# A nanobody against a NUDIX hydrolase, trial by trial

The target is a NUDIX hydrolase from Streptomycetaceae.

Target sequence: MDDLWSEVASGETVLSKSPPLRQIAAVSVIIQVGGRRLVEARQLMANGSVRERNSPPAEKMLPGETPADAARRCLAEELGVDESRVTLDLARAKVATRRTESPSYPGLTTSYRLWTIPAEVSGLPAADFTTDEAFGDKHAAVSTHYWEWRRATGRIWRLWR

Starting nanobody (numbered sequentially, not by an antibody scheme): EVQLQASGGGLVQAGGSLRLSCAASRSISDFLEWGWYRQAPGKQRELVASITRDGTTDYPDSVKGRFAISRDNAENTVYLQMNSLKPEDTAVYYCNTKVTSRIRFWGQGTQVTVSS

Predicted starting complex, target first:
């Protein structure tokens, strides 16, 4: 209980009143070119370890942030692209909710609200590429992002089933 | 569509030399930096040599004095001269170019194997 209250006080977790529900919102940005989708294959961590990802660019939403703002922040942070190079297709954005029971807090359900937003980004390499973490501060746990263009085989909402 | 082609790898005895080449399939007038990286099995990809647009080079201590990066602007080709090779230099060598301050474009690797 103390750990859960610490999470709520920090703004990391939001509890609903009835029933008790941990809420997390995130965005995933779908960039497709020629039938291929941009996927982060893995991350090289600052400590030298490698974390497998195999997912589109994605980011947890901050309190008060819209899905569009979170998507733009995600692309700026992970790909180093500014707003002038990004076009979001908000009309085709999808949202899905998934609920799970937390192993750390038995009896407490976590609700994940997952936004999937199609986007066009100009100036990306046509082949696989990497990005170096631009901020270079002590909070950056990731040093390098590995990006691959993979064949898209489904509709956007199928990525979150 | 721009491709980087690394070549010149092979098998060499310890103490020997190799010269790697990295050529772009077409001119890249907007590159900021050329680099050589290597990756041994089970290890992370590491910097071996870099050269900026203005000619500034950088090497890790592990290869400094043994390896030299150079470029031929007319041929759009970057070279890595590797001397005094050691078994520890065995790896796949990759070239890249830094297209923006954040984005690196990578070529296919070439295998270098140094026997003792």
């Amino acid at each position: 209980m103390d750990d859960l209250w610490s999470e709520v006080a920090s703004g990391e977790t939001v509890l609903s009143k009835s029933p008790p529900l941990r809420q997390i919102a995130a965005v995933s940005v779908i960039i497709q070119v020629g039938g291929r989708r941009l996927v982060e294959a893995r991350q090289l961590m600052a400590n030298g370890s490698v974390r497998e990802r195999n997912s589109p660019p994605a980011e947890k939403m901050l309190p008060g942030e819209t899905p569009a703002d979170a998507a733009r922040r995600c692309l700026a942070e992970e790909l180093g692209v500014d707003e002038s190079r990004v076009t979001l297709d908000l009309a085709r954005a999808k949202v899905a909710t998934r609920r799970t029971e937390s192993p750390s807090y038995p009896g407490l359900t976590t609700s994940y609200r997952l936004w999937t937003i199609p986007a066009e980004v100009s100036g990306l390499p046509a082949a696989d590429f990497t990005t170096d973490e631009a901020f270079g501060d002590k909070h950056a746990a990731v040093s390098t992002h590995y990006w691959e263009w993979r064949r898209a085989t489904g509709r956007i909402w199928r990525l979150w089933r | 569509e721009v491709q980087l082609q690394a070549s010149g790898g092979g098998l060499v005895q310890a103490g020997g030399s190799l010269r790697l080449s990295c050529a772009a399939s077409r001119s890249i007038s907007d590159f900021l930096e050329w680099g050589w990286y290597r990756q041994a099995p089970g290890k992370q990809r590491e910097l071996v040599a870099s050269i900026t647009r203005d000619g500034t080079t950088d090497y890790p201590d592990s290869v400094k004095g043994r390896f030299a990066i150079s470029r031929d602007n007319a041929e759009n080709t970057v070279y890595l001269q590797m001397n005094s090779l050691k078994p520890e230099d065995t790896a796949v060598y990759y070239c890249n170019t830094k297209v923006t301050s954040r984005i690196r474009f990578w070529g296919q690797g070439t295998q270098v194997t140094v026997s003792s």

Every structure here is computed, and every verdict on binding is a prediction from a modeled interface, not a measurement.

## 1. R102V

R102V, in the binder's CDR3 loop, gives a predicted loss against the starting design. Arg102 hydrogen-bonds to the backbone of the target's Glu77 and Asp132 and lies against Gly80, Asp132 and Ala134. Its own backbone also pairs with that of Asp132.

Valine is short and has no side-chain donors, so it probably cannot replace arginine's reach to the target's main chain. The variant has no reliable modeled position, which leaves its contacts unknown. Arg102 stays.

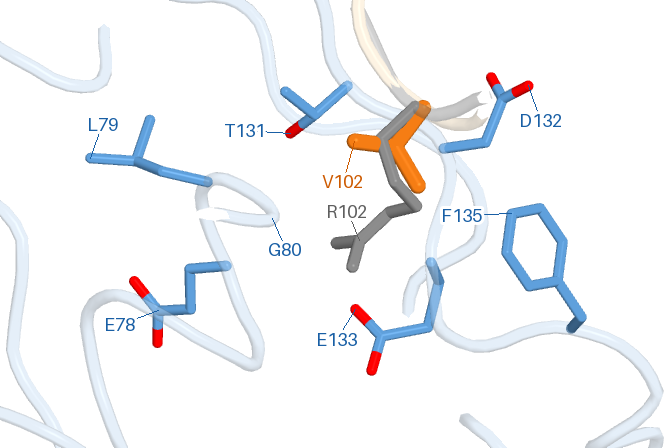
R102V near target residues including Gly80, Asp132 and Glu133, with the old side chain gray, the new one orange and the target's residues blue. These views use one predicted model apiece and draw its polar contacts as dashes; only those that persist from model to model count as bonds in the text.

## 2. V99I/S101A

Two CDR3 substitutions, V99I/S101A, together bring a predicted gain. Neither Val99 nor Ser101 has a lasting contact with the target. Ile99, one carbon larger, now reaches the target's Pro125, while Ala101 remains without a partner. The binder's framework residue Trp106, already hydrogen-bonded to and resting on the target's Thr130, also picks up Phe129.

Added nonpolar contact is a plausible cause, though the credit cannot be divided between the substitutions. Both carry forward in the best design so far.

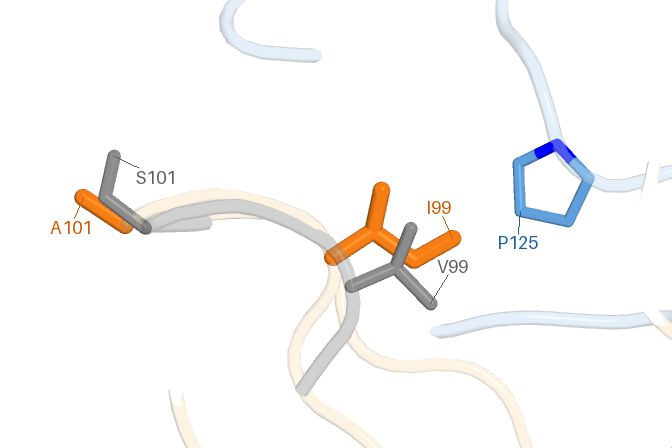
V99I/S101A with the target's Pro125.

## 3. R104L

A large predicted loss follows R104L, also in CDR3. Arg104 holds the target in two ways: its backbone hydrogen-bonds to the backbone of Thr130, and its side chain forms a salt bridge with Asp132 on the same strand.

The leucine variant cannot be placed with confidence. A nonpolar side chain offers nothing to a carboxylate, so losing the salt bridge is a likely explanation.

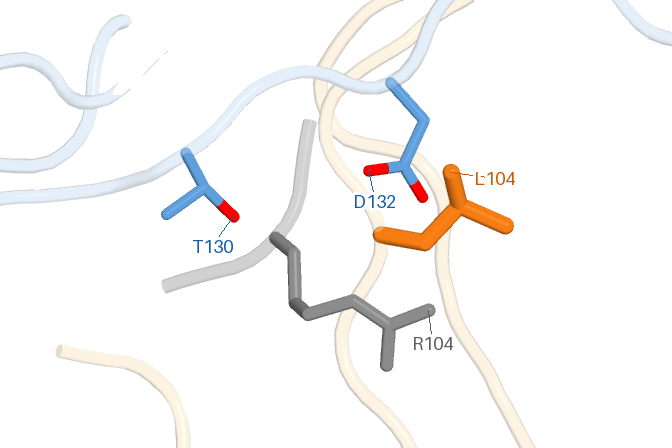
R104L beside the target's Thr130 and Asp132.

## 4. D58N

D58N, in CDR2, leaves predicted binding about the same. It trades a negative charge for a neutral amide of similar shape, and neither residue keeps up a contact with the target. Charge here seems to matter little, and the best design so far retains Asp58.

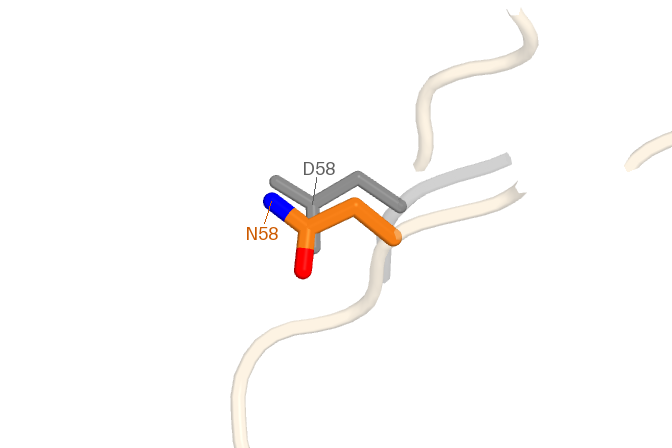
D58N, with no target residue near enough to draw.

## 5. T57I/D58N

Pairing two CDR2 substitutions as T57I/D58N yields no appreciable predicted change. Neither position engages the target steadily, before or after. Elsewhere, the binder's Arg102 stops touching the target's Ala134, which suggests that this particular contact is dispensable. Neither substitution is kept.

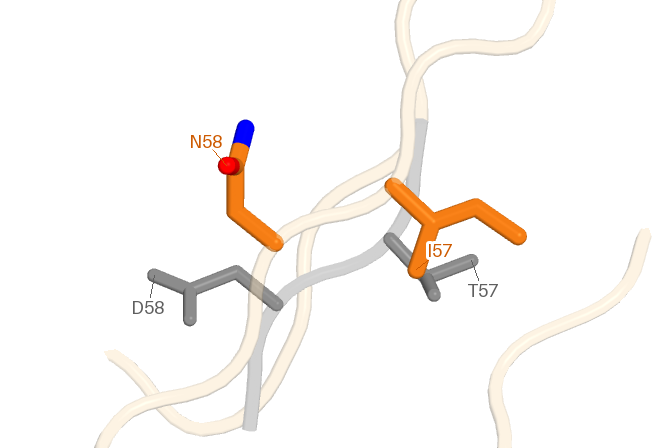
T57I/D58N, with no target residue within drawing distance.

## 6. R102K/F105W

The CDR3 pair R102K/F105W produces a predicted loss. In the best design so far, Arg102 has its hydrogen bonds to the target's Glu77 and Asp132 and lies along Gly80, Asp132, Glu133 and Ala134. The binder's Phe105 rests on the target's Pro125.

Lysine keeps the charge but lacks arginine's flat array of hydrogen-bond donors, and tryptophan is bulkier than phenylalanine. Either could be responsible, and the variant has no dependable model to help separate them.

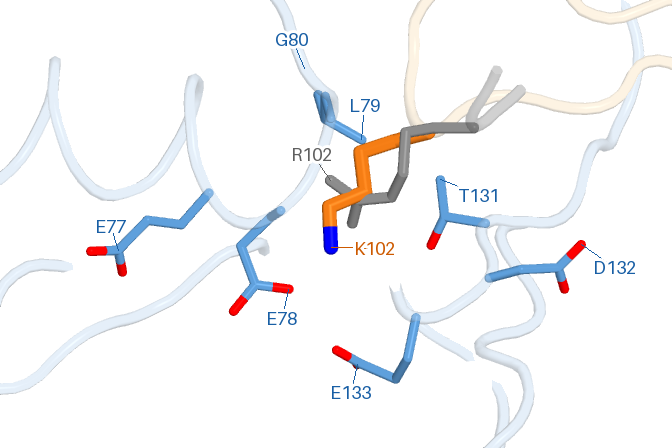
R102K among target residues including Glu77, Gly80, Asp132 and Glu133.

## 7. I103V

Trimming one carbon from CDR3 with I103V causes a large predicted loss. The binder's Ile103 nestles against the target's Pro125 and Phe129, whose rings offer a nonpolar surface.

Valine has the same branching next to the backbone but less reach, so it may leave that surface poorly covered. This is an inference, since the variant's placement is uncertain. A substitution that looks conservative can still be costly at an interface.

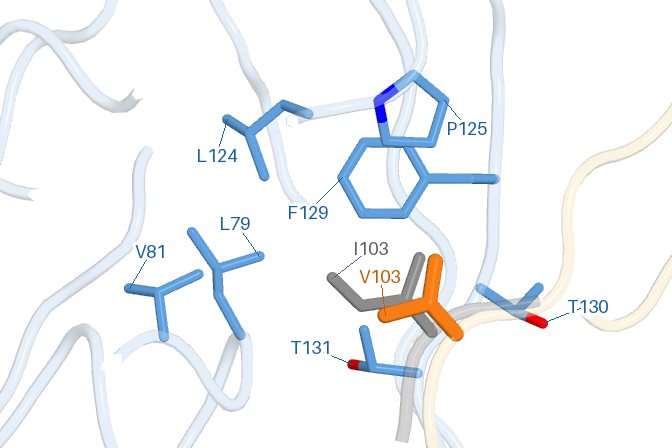
I103V with nearby target residues, including Leu79, Pro125 and Phe129.

## 8. K98H/R104Y

With K98H/R104Y, both in CDR3, the predicted loss is large. Lys98 only grazes the target's Asp132, whereas Arg104 forms the salt bridge to it and the main-chain bond to Thr130. No trustworthy arrangement emerges for the variant.

Tyrosine is neutral and histidine mostly so, which removes positive charge twice near an acidic residue. Trial 3 makes position 104 the stronger suspect, but K98H may contribute.

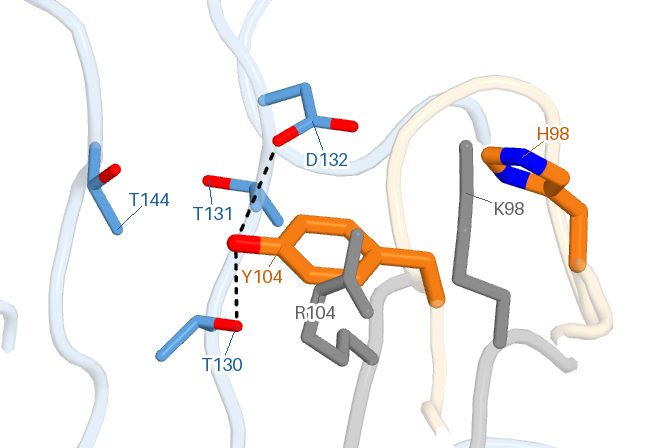
K98H/R104Y near the target's Thr130, Thr131, Asp132 and Thr144.

## 9. R104G/F105N

R104G/F105N alters adjacent CDR3 residues and results in a large predicted loss. Glycine removes the side chain that pairs with the target's Asp132 and may loosen the backbone that bonds to Thr130. Asparagine puts a polar amide where Phe105 meets the target's Pro125.

Both changes could plausibly hurt, but the modeled complex is too uncertain to show which contacts survive.

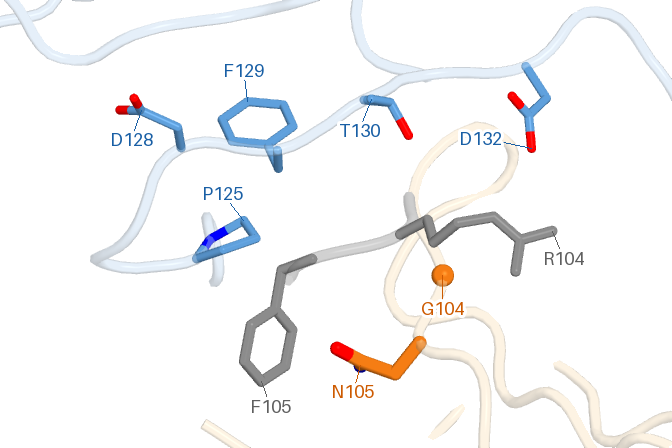
R104G/F105N alongside target residues including Pro125, Thr130 and Asp132.

## 10. R104H

On its own, R104H gives a large predicted loss. Histidine can form hydrogen bonds, but it is shorter than arginine and mostly uncharged at neutral pH, making it a poor salt-bridge partner for the target's Asp132.

The variant finds no convincing position, so even the backbone bond to the target's Thr130 cannot be assumed to remain. Polarity alone appears insufficient here.

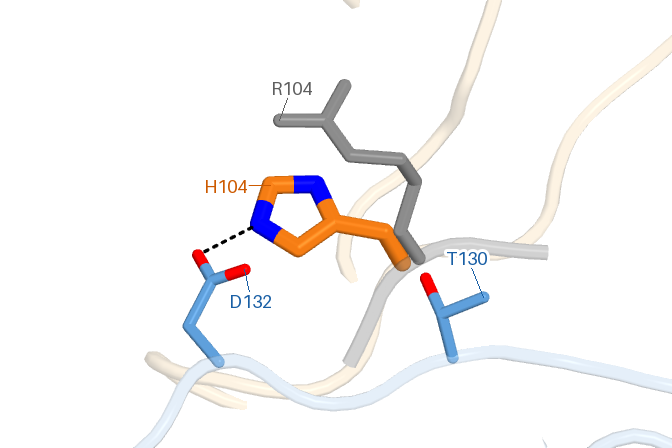
R104H with the target's Thr130 and Asp132.

## 11. I103L

Exchanging isoleucine for its isomer, I103L, leads to a large predicted loss. Leucine matches Ile103 in volume and nonpolar character but branches one carbon farther from the backbone. How it would meet the target's Pro125 and Phe129 is unresolved.

Read together with I103V, this suggests that the site selects for shape as well as size: valine keeps the branch point, leucine keeps the volume, and neither suffices.

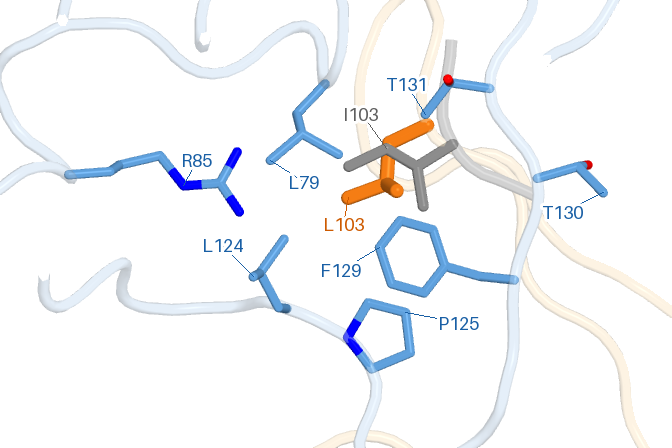
I103L amid target residues including Leu79, Leu124, Pro125 and Phe129.

## 12. R102Y

R102Y puts an aromatic ring into CDR3, and the outcome is a large predicted loss. Arg102 uses a flexible chain and a charged tip to reach backbone atoms of the target's Glu77 and Asp132. Tyrosine's rigid ring and single hydroxyl probably cannot reproduce that geometry, although there is no reliable view of where they would sit.

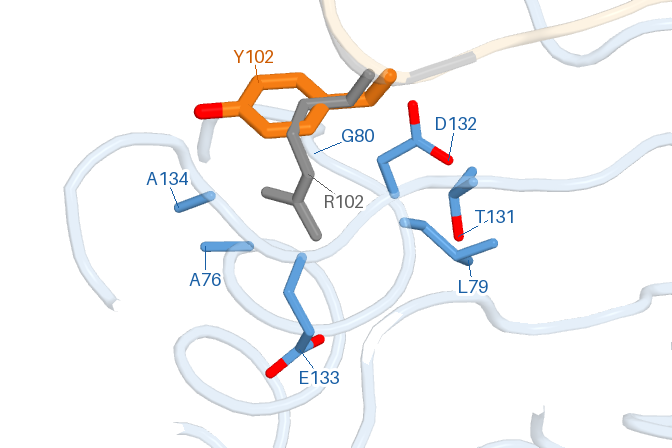
R102Y near target residues including Gly80, Asp132, Glu133 and Ala134.

## 13. R102N

The predicted loss for R102N is also large. Asparagine can donate hydrogen bonds, but from a much shorter, neutral side chain. It seems unlikely to span the target's Glu77 and Asp132 as arginine does, and the variant's own contacts cannot be established. A donor helps only if it can reach an acceptor.

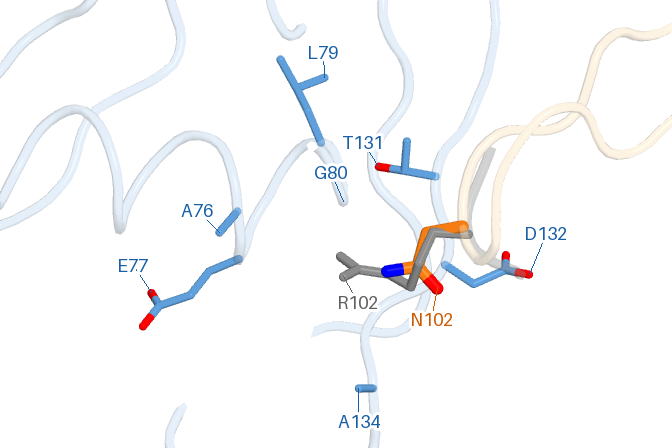
R102N with target residues including Glu77, Gly80 and Asp132.

## 14. R102E

Reversing the charge with R102E brings a large predicted loss. Glutamate cannot donate hydrogen bonds to backbone carbonyls, and it would carry negative charge toward the target's acidic Glu77, Asp132 and Glu133.

The variant does not settle into a credible complex. Repulsion may contribute, but neutral replacements also lose, so the more general explanation is probably the absence of arginine's interactions.

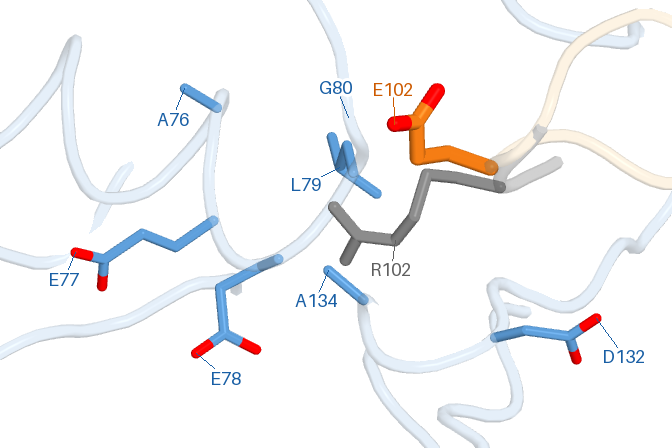
R102E laid onto the earlier design's pose, near target residues including Glu77, Glu78, Gly80 and Asp132.

## 15. R104K

R104K registers a predicted loss, though a smaller one than R104L or R104H. Lysine preserves the positive charge that Arg104 presents to the target's Asp132, which may explain the milder result.

It is shorter, however, and lacks the forked tip that lets arginine engage both oxygens of a carboxylate. Its contacts remain uncertain, but the series suggests that both charge and geometry count. The best design so far still carries only V99I/S101A.

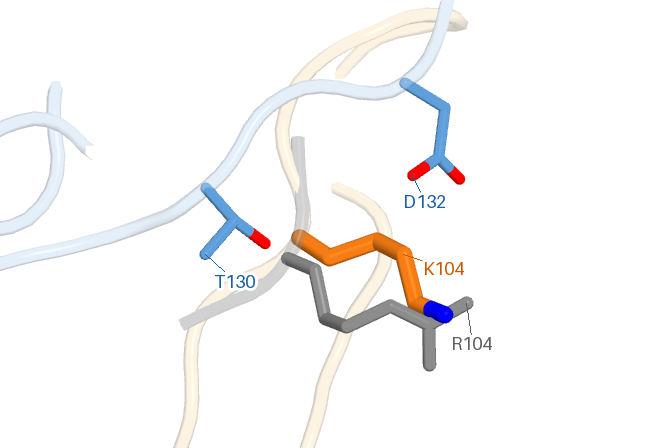
R104K next to the target's Thr130 and Asp132.

## 16. L32P

L32P, in CDR1, delivers a predicted gain. Neither leucine nor proline maintains contact with the target, and the binder's Trp106 actually loses its contact with the target's Phe129.

The contacts do not explain this result. Proline restricts the backbone and might favor a useful loop shape, but that is conjecture. L32P joins V99I/S101A in the best design so far.

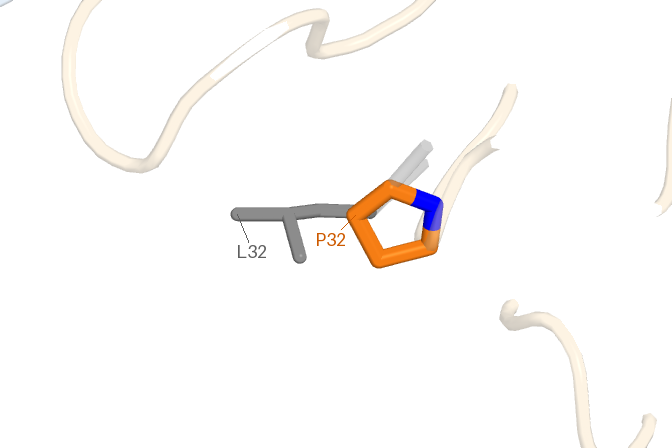
L32P, with no target residue close enough to appear.

## 17. F105L

Back in CDR3, F105L makes a large predicted gain. In the design carrying L32P, Phe105 lies against the target's Ala127. Leu105 instead sits on Pro125, and the binder's framework residue Glu1 gains a contact with that same proline.

The smaller aliphatic side chain may fit better with Ile99 and Ile103 around the target's Pro125 and leave room for the binder's N-terminus. Merely touching the proline is unlikely to be the whole reason, since Phe105 does so before L32P. F105L is kept.

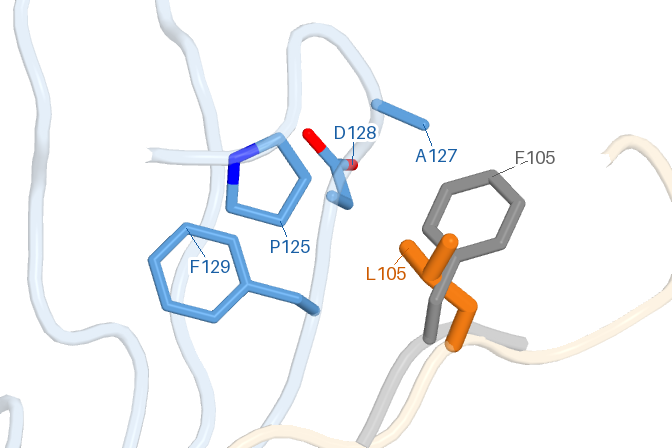
F105L with the target's Pro125, Ala127, Asp128 and Phe129.

## The final design

The best design overall is L32P/V99I/S101A/F105L. It shows a large predicted gain over the start, and confidence in its modeled interface is moderate.

Final sequence: EVQLQASGGGLVQAGGSLRLSCAASRSISDFPEWGWYRQAPGKQRELVASITRDGTTDYPDSVKGRFAISRDNAENTVYLQMNSLKPEDTAVYYCNTKITARIRLWGQGTQVTVSS

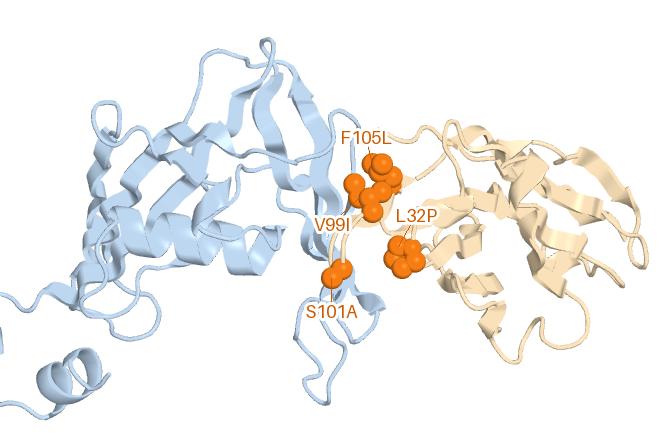
The whole final complex, with the target pale blue, the binder pale orange and the side chains that differ from the start as orange spheres.

## What this target wants from a binder

The predictions favor a CDR3 that pairs its backbone with the target's strand at Thr130 and Asp132, with arginine at binder positions 102 and 104. In the final model, Arg102 hydrogen-bonds to the backbone of the target's Glu77 and Asp132 and forms a salt bridge with Glu133. Arg104 forms another with Asp132.

They also favor well-fitted aliphatic side chains around the target's Pro125: isoleucine at binder position 103, which also meets the target's Phe129, and leucine at 105. Ile99 joins this cluster, though its predicted benefit is seen only together with Ala101. Proline at binder position 32 is favored without a steady contact.

Three framework residues complete the modeled interface, although no trial tests them. The binder's Glu1 meets the target's Pro125 and Ala126, its Gln44 meets the target's Leu44 and Val50, and its Trp106 bonds to the target's Thr130.

The predictions argue against replacing either arginine, especially with neutral or acidic residues, and even lysine falls short at 104. They likewise disfavor shortening or reshaping Ile103, and show little to gain from the substitutions tried at binder positions 57 and 58.